# Exploring a nanobody's interface with bacteriohemerythrin

Our target is bacteriohemerythrin from Niveibacterium.

Target sequence: MKHIDWDDAFSIGVRVIDDQHRTLFTLRNDLADCCRAPEAIHSERFHDILSEMFEYSRTHFATEEAYMRSIGYPELDRHVEEHAGFIESVADLSVAIMAGRATPEAVLAFLSDWLLAHILKSDRRICDPMREPAVALDCG

Starting nanobody, numbered sequentially along the chain: DVQLVESGGGLVQPGGSLRLSCAASESGIRFYRNAWYRQGPGEQRELVAVIRALGITEYADSVKGRFTISRDNAKNMVYLLMSNLRPEDTAVYYCNRGKLDPWGQGTQVTVSS

The predicted pose of the binder on its target:
Amino acid sequence: MKHIDWDDAFSIGVRVIDDQHRTLFTLRNDLADCCRAPEAIHSERFHDILSEMFEYSRTHFATEEAYMRSIGYPELDRHVEEHAGFIESVADLSVAIMAGRATPEAVLAFLSDWLLAHILKSDRRICDPMREPAVALDCG
Amino acid sequence: DVQLVESGGGLVQPGGSLRLSCAASESGIRFYRNAWYRQGPGEQRELVAVIRALGITEYADSVKGRFTISRDNAKNMVYLLMSNLRPEDTAVYYCNRGKLDPWGQGTQVTVSS
Repeated sequence: MKHIDWDDAFSIGVRVIDDQHRTLFTLRNDLADCCRAPEAIHSERFHDILSEMFEYSRTHFATEEAYMRSIGYPELDRHVEEHAGFIESVADLSVAIMAGRATPEAVLAFLSDWLLAHILKSDRRICDPMREPAVALDCG
Repeated sequence: DVQLVESGGGLVQPGGSLRLSCAASESGIRFYRNAWYRQGPGEQRELVAVIRALGITEYADSVKGRFTISRDNAKNMVYLLMSNLRPEDTAVYYCNRGKLDPWGQGTQVTVSS
């Protein structure tokens, strides 16, 4: 599978969050490299990177949720549900791979689609016009 | 926020079939758990079927082999195909994604003897 290069369109205008999104894309690209290599151990490496992505996502979501609380973001509860749903889905996917009910390629496609949809739609709404004059958290 | 609207219920004879539909107001239904619940007269609401990421499904024992949950990601729809219906399947059926989502009005299924 191809890498997803950072695009300025992915930016939501909050530096700490954008940096964390870049890290998530890096981890996603590391998973994609595993899917290209038919090495005997790629499934073990895939699980290690997926575990790291799971751990980092929890850290990232905590940062993003704290930011949303600090600005009084009106859709906070729905956004938190998207994060919780992702965490649940990744746990389910890990179990499914181990049980032979899913392929690493299918898991990578799911993760890629989720990251793009969440960042471009849900995260982009955080920096809505209500924040128009306030850029203080760009310094993150 | 996200609204889930149930439809497709009705009166059916024992042994009959119905397909229930659940329309979501927002895209992205494929990323999350979607479930059907039912509540019979004087009963607690109970989980009937679940569809998760990558289409992984689970069913209550009482409906295994008779009910099928499915999802159309392009139409943002979740379905419950109910076959070989029994009088004990009579209930209001609800779709829901999680604990924070409000319950809809549901759709009534009545299996007459």

Every structure and binding outcome here comes from computation, with nothing measured.

## 1. Position 31

We begin in the binder's CDR1, with asparagine in place of Phe31. This phenylalanine nestles against the target's Phe110, Asp113, Trp114 and Ala117, and makes a backbone hydrogen bond to Ser89.

The variant is predicted to engage the target less strongly than the starting design. It has no reliable placement, probably because a small polar amide cannot replace the ring. Our parent sequence, the best so far, changes only when a variant improves on it.

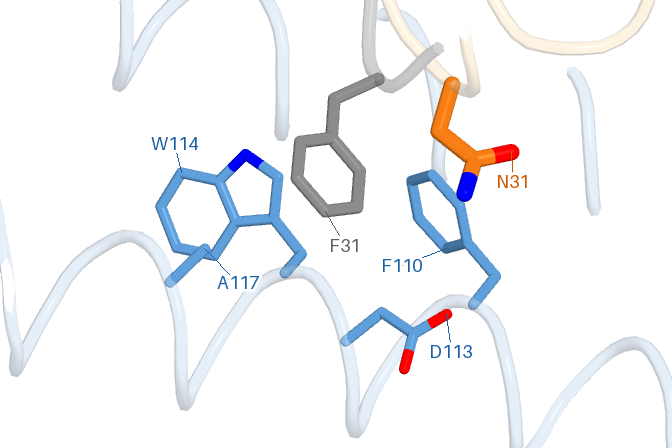
Asparagine (orange) replaces Phe31 (gray) beside target Phe110, Asp113, Trp114 and Ala117 (blue). Here and below, any dashes link polar atoms that lie close in one sampled model; only those that persist from model to model count as bonds in the text.

## 2. Positions 26 and 31

Next, take aspartate in place of Glu26, which forms a salt bridge with target Arg78, and histidine in place of Phe31, at the patch around target Phe110.

Swapped into the parent sequence, the pair impairs predicted binding. The pose is uncertain. A shorter acid or a more polar ring could be responsible, and we cannot separate them.

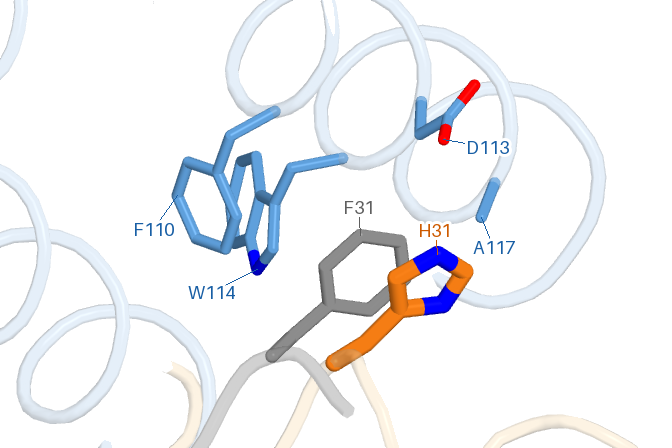
Histidine replaces Phe31 near target Phe110, Asp113, Trp114 and Ala117.

## 3. Position 58

In CDR2, we have asparagine in place of Glu58, which makes no consistent target contact.

Once it is introduced, the nanobody becomes a weaker predicted binder. No dependable pose emerges, and the contacts don't explain the loss.

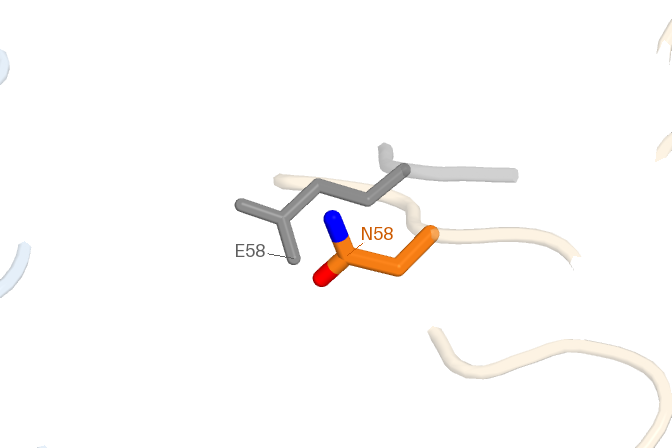
Asparagine replaces Glu58, with no target residue close enough to draw.

## 4. Position 56

Now consider arginine in place of Ile56, a CDR2 residue that grazes target Ala96 and Arg101.

This variant is expected to bind less strongly than the parent sequence. Its placement is unresolved, but a positive charge beside target Arg101 may be repelled.

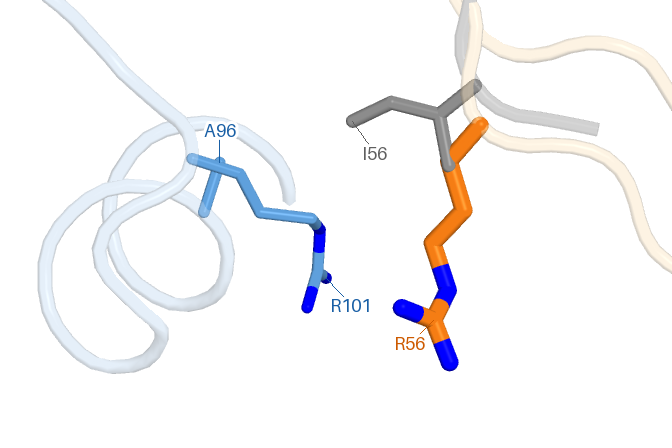
Arginine replaces Ile56 near target Ala96 and Arg101.

## 5. Positions 53 and 101

Here we have valine in place of Ala53, which rests against target Phe110 from CDR2, and serine in place of Asp101, a CDR3 residue without a regular partner.

Together, the substitutions boost predicted binding, and both join the parent sequence. Val53 reaches target Ser89 and Leu93 as well as Phe110. Ser101 brushes target Glu81, and binder Leu100 now meets target Val80. Valine may fill a hydrophobic gap, while losing aspartate may ease repulsion from Glu81, but neither can take sole credit.

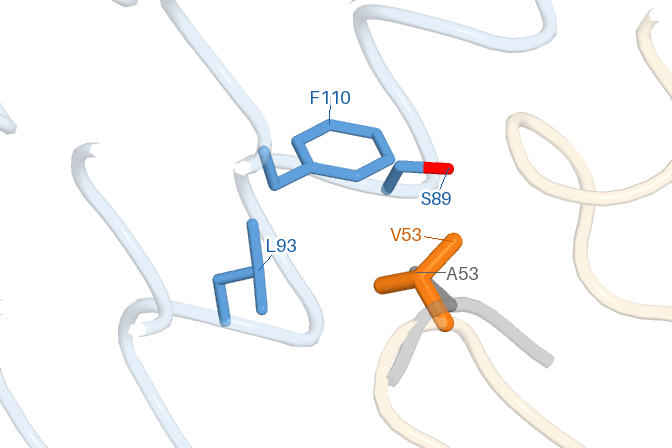
Valine replaces Ala53 among target Ser89, Leu93 and Phe110.

## 6. Position 101

What about tyrosine in place of Ser101, which only skims target Glu81?

With it, the nanobody is predicted to become a much weaker binder. We get no trustworthy pose; perhaps the ring crowds this part of the target helix.

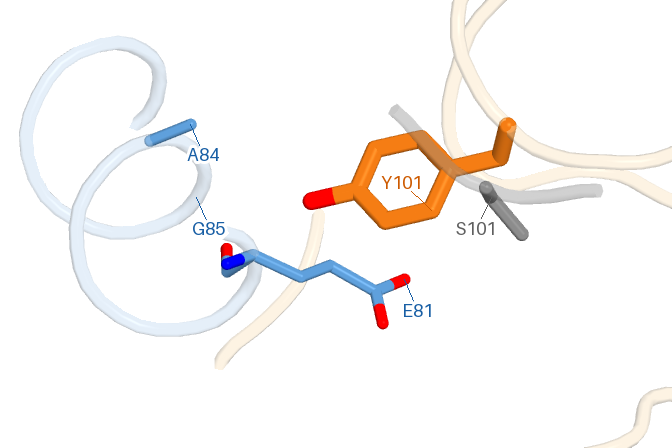
Tyrosine replaces Ser101, overlaid on the parent's pose near target Glu81, Ala84 and Gly85.

## 7. Position 31

Back in CDR1, consider glycine in place of Phe31, whose neighbours include target Phe110 and Trp114.

The modelled variant engages the target far less strongly than the parent sequence. Its position is undetermined. Glycine removes the whole side chain, probably sacrificing hydrophobic contact and loosening the loop.

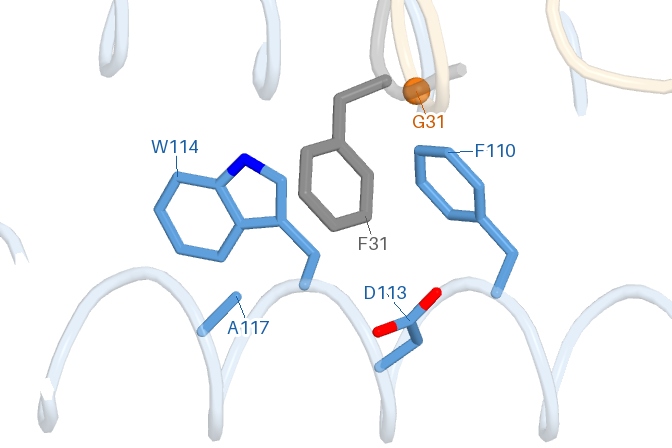
Glycine replaces Phe31, overlaid on the parent's pose near target Phe110, Asp113, Trp114 and Ala117.

## 8. Position 101

Next comes tryptophan in place of Ser101, at that glancing contact with target Glu81.

In the parent sequence, this substitution severely impairs predicted binding. There is no clear pose to inspect, but taken with tyrosine, it suggests little room for bulky rings.

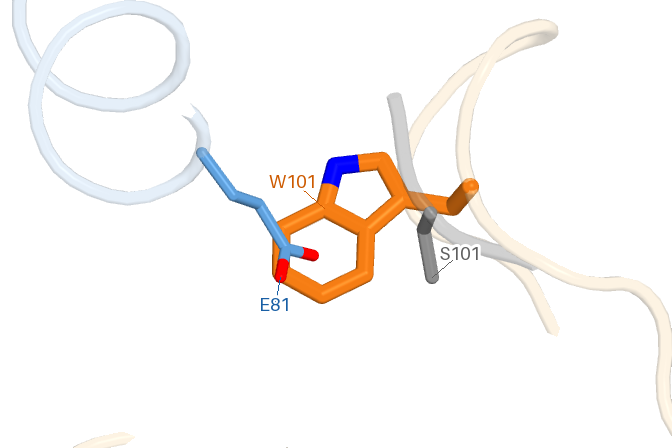
Tryptophan replaces Ser101, overlaid on the parent's pose near target Glu81.

## 9. Position 31

We return to asparagine in place of Phe31, against the target's aromatic patch, now in a binder carrying Val53 and Ser101.

Once asparagine is in, we have a far weaker predicted binder, again without a settled pose. The gains elsewhere apparently cannot compensate for the missing ring.

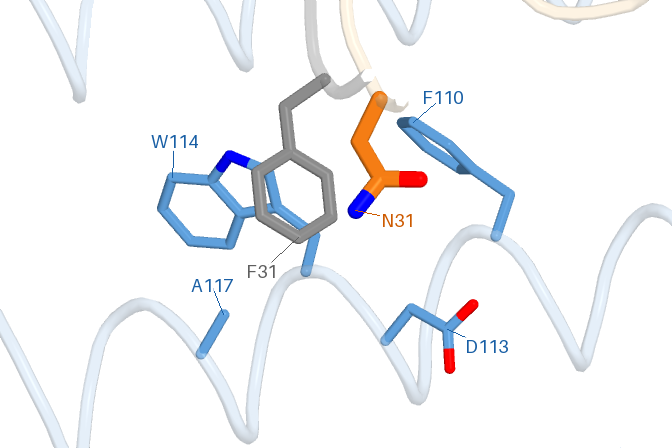
Asparagine replaces Phe31 beside target Phe110, Asp113, Trp114 and Ala117.

## 10. Position 58

Now take aspartate in place of Glu58, which in the current parent lightly contacts Arg101 in a target loop.

This variant is predicted to engage the target more strongly, so Asp58 is carried forward. It forms a salt bridge with Arg101. Binder Thr57 gains a backbone hydrogen bond to the same arginine, and binder Arg33 gains a salt bridge with target Asp92. Notice that the charge is unchanged: being one carbon shorter probably lets the acid and its neighbours fit better.

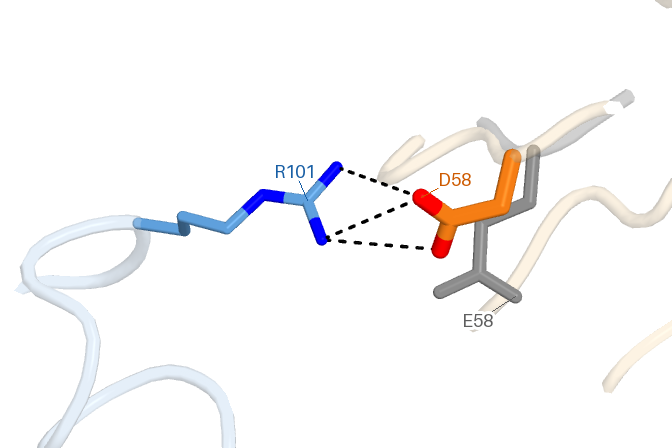
Aspartate replaces Glu58 beside target Arg101.

## 11. Position 58

At the same site, consider glycine in place of Asp58, the partner of target Arg101.

Swapped into the parent sequence, glycine sharply reduces computed binding. Position 58 loses its hold on the target, and the Thr57 hydrogen bond and Arg33 salt bridge disappear too. Aspartate seems to support that whole network.

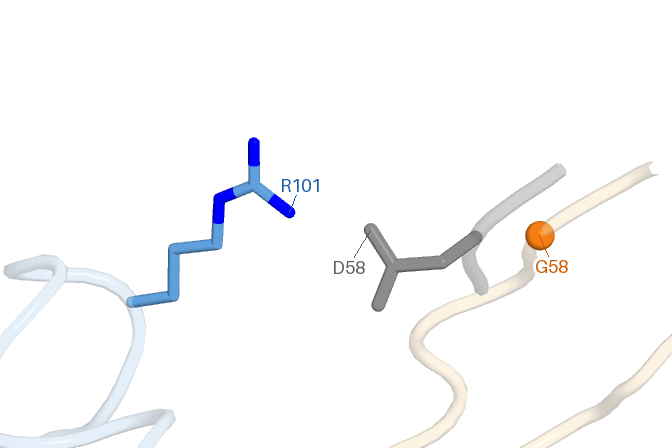
Glycine replaces Asp58 near target Arg101.

## 12. Position 30

In CDR1, we have glutamate in place of Arg30, which makes a salt bridge with target Asp113.

With glutamate introduced, the nanobody is expected to bind far more weakly. It cannot be placed with confidence. Reversing the charge likely turns attraction into repulsion.

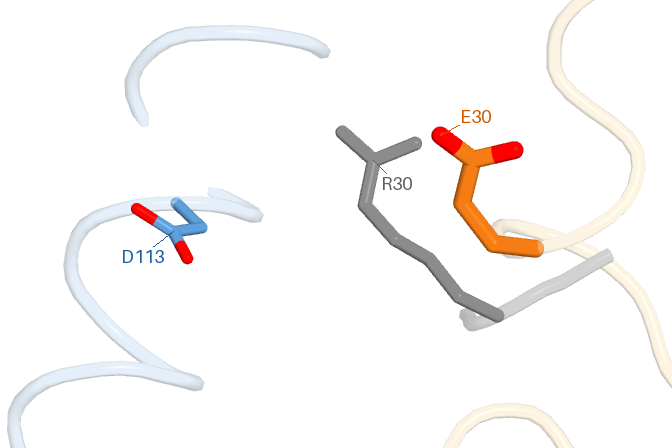
Glutamate replaces Arg30 near target Asp113.

## 13. Positions 30 and 54

This variant has tyrosine in place of Arg30, the partner of target Asp113, and isoleucine in place of CDR2's Leu54, which lies against target Leu93 and Ala106.

Its predicted binding is far weaker than the parent's. Tyr30 touches and hydrogen-bonds to Asp113, while Ile54 keeps leucine's partners and adds target Ala102. However, binder Phe31 loses target Phe110, and binder Arg33 loses its bridge to Asp92. Either the missing charge or the altered branching may shift the interface.

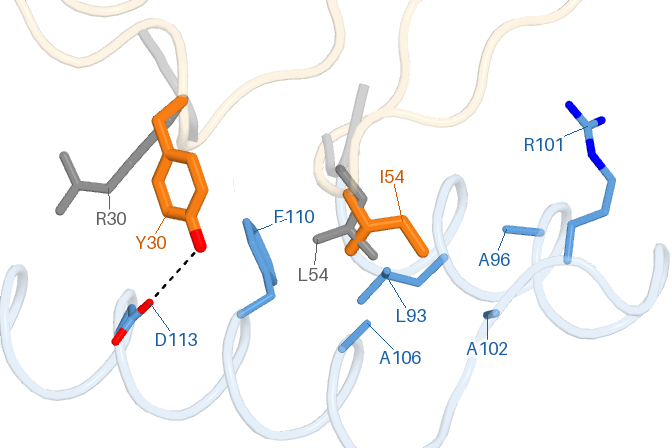
Tyrosine replaces Arg30 and isoleucine replaces Leu54, amid target residues including Leu93, Ala102, Ala106 and Asp113.

## 14. Positions 32 and 52

Next are lysine in place of CDR1's Tyr32, which sits against target Gly85, and asparagine in place of CDR2's Arg52, which leans on target Asp92 and forms a salt bridge with it.

These substitutions greatly impair predicted binding. Lys32 pairs with target Glu81, and Asn52 hydrogen-bonds to Asp92. But the binder's Arg97 and Arg33 lose their bridges to Glu81 and Asp92, respectively, and Phe31 loses its bond to target Ser89. Lysine may displace Arg97, though either substitution could be at fault.

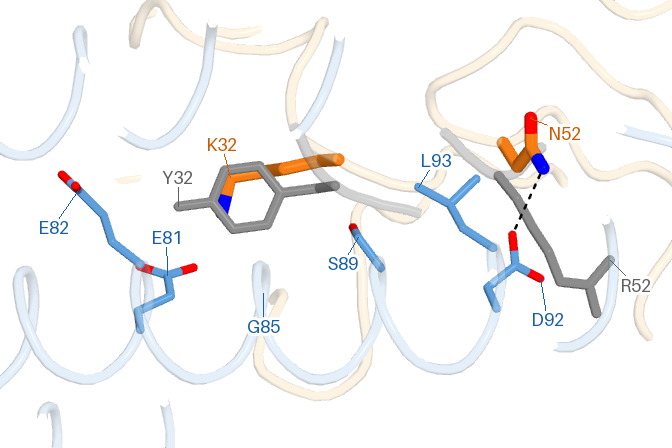
Lysine replaces Tyr32 and asparagine replaces Arg52, amid target residues including Glu81, Gly85, Ser89 and Asp92.

## 15. Position 52

Now consider tyrosine in place of Arg52, at its salt bridge with target Asp92.

Once tyrosine is introduced, the nanobody becomes a tighter predicted binder, and Tyr52 enters the parent sequence. The ring lies against Asp92, which keeps its bridge to binder Arg33. With that charge already partnered, a broad ring may serve better than another arginine.

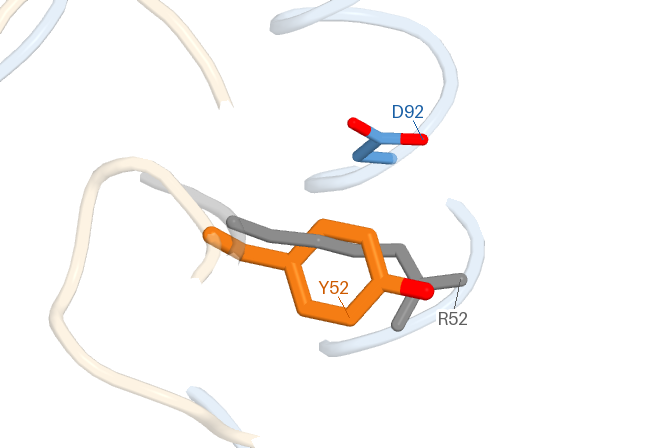
Tyrosine replaces Arg52 beside target Asp92.

## 16. Positions 98 and 99

In CDR3, take leucine in place of Gly98, which just reaches target Glu88, and tyrosine in place of Lys99, which makes a backbone hydrogen bond to it.

The variant is predicted to engage the target far less strongly than the parent sequence. Neither new residue keeps a lasting contact. Binder Arg33 gains contact and a salt bridge with Glu88, but binder Leu100 leaves target Val80 and Glu81. The pair probably reshapes the loop.

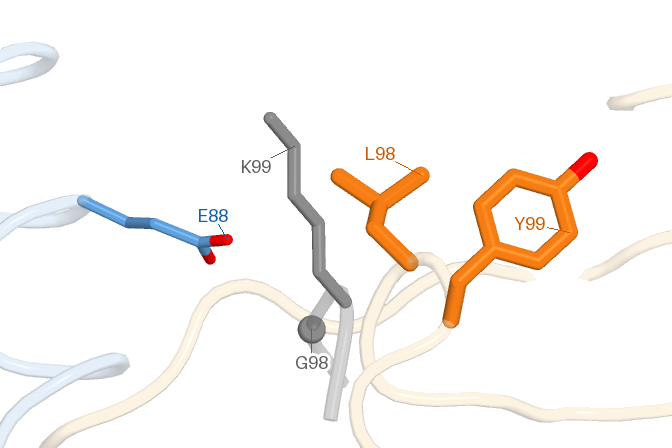
Leucine replaces Gly98 and tyrosine replaces Lys99 near target Glu88.

## What this target wants

The best design carries Tyr52, Val53, Asp58 and Ser101. It is predicted to bind far better than the start, with a confidently modelled interface.

Final sequence: DVQLVESGGGLVQPGGSLRLSCAASESGIRFYRNAWYRQGPGEQRELVAVIYVLGITDYADSVKGRFTISRDNAKNMVYLLMSNLRPEDTAVYYCNRGKLSPWGQGTQVTVSS

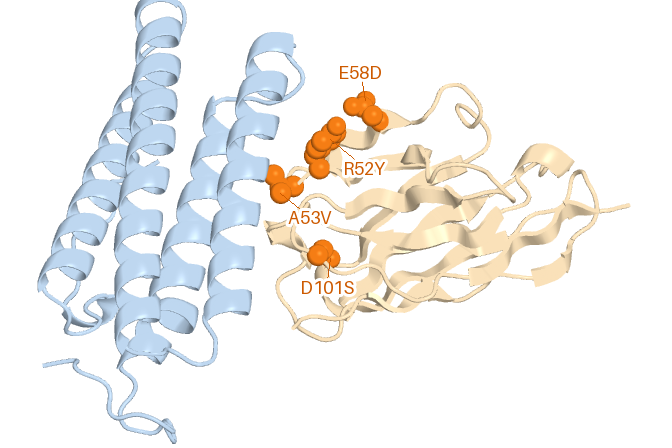
The final complex shows the target in pale blue, the binder in pale orange and the substituted side chains as orange spheres.

So what do the predictions favor? First, hydrophobic contact with the target's helices: binder Phe31 against Phe110 and Trp114, Val53 and Leu54 around Leu93, and Leu100 against Val80. Of these, only Phe31 was tested alone.

Second, they favor well-placed charges: arginine at binder position 30 for target Asp113, and the short acid aspartate at 58 for target Arg101. Binder Glu26, Arg33 and Arg97 also pair with target Arg78, Asp92 and Glu81, respectively. At binder position 52, tyrosine is preferred to arginine.

They disfavor stripping the ring from binder position 31, an acid at 30, arginine at 56, losing the acid at 58, bulky rings at 101, and leucine with tyrosine at 98 and 99. And they suggest judging each new contact by what the rest of the interface gives up for it.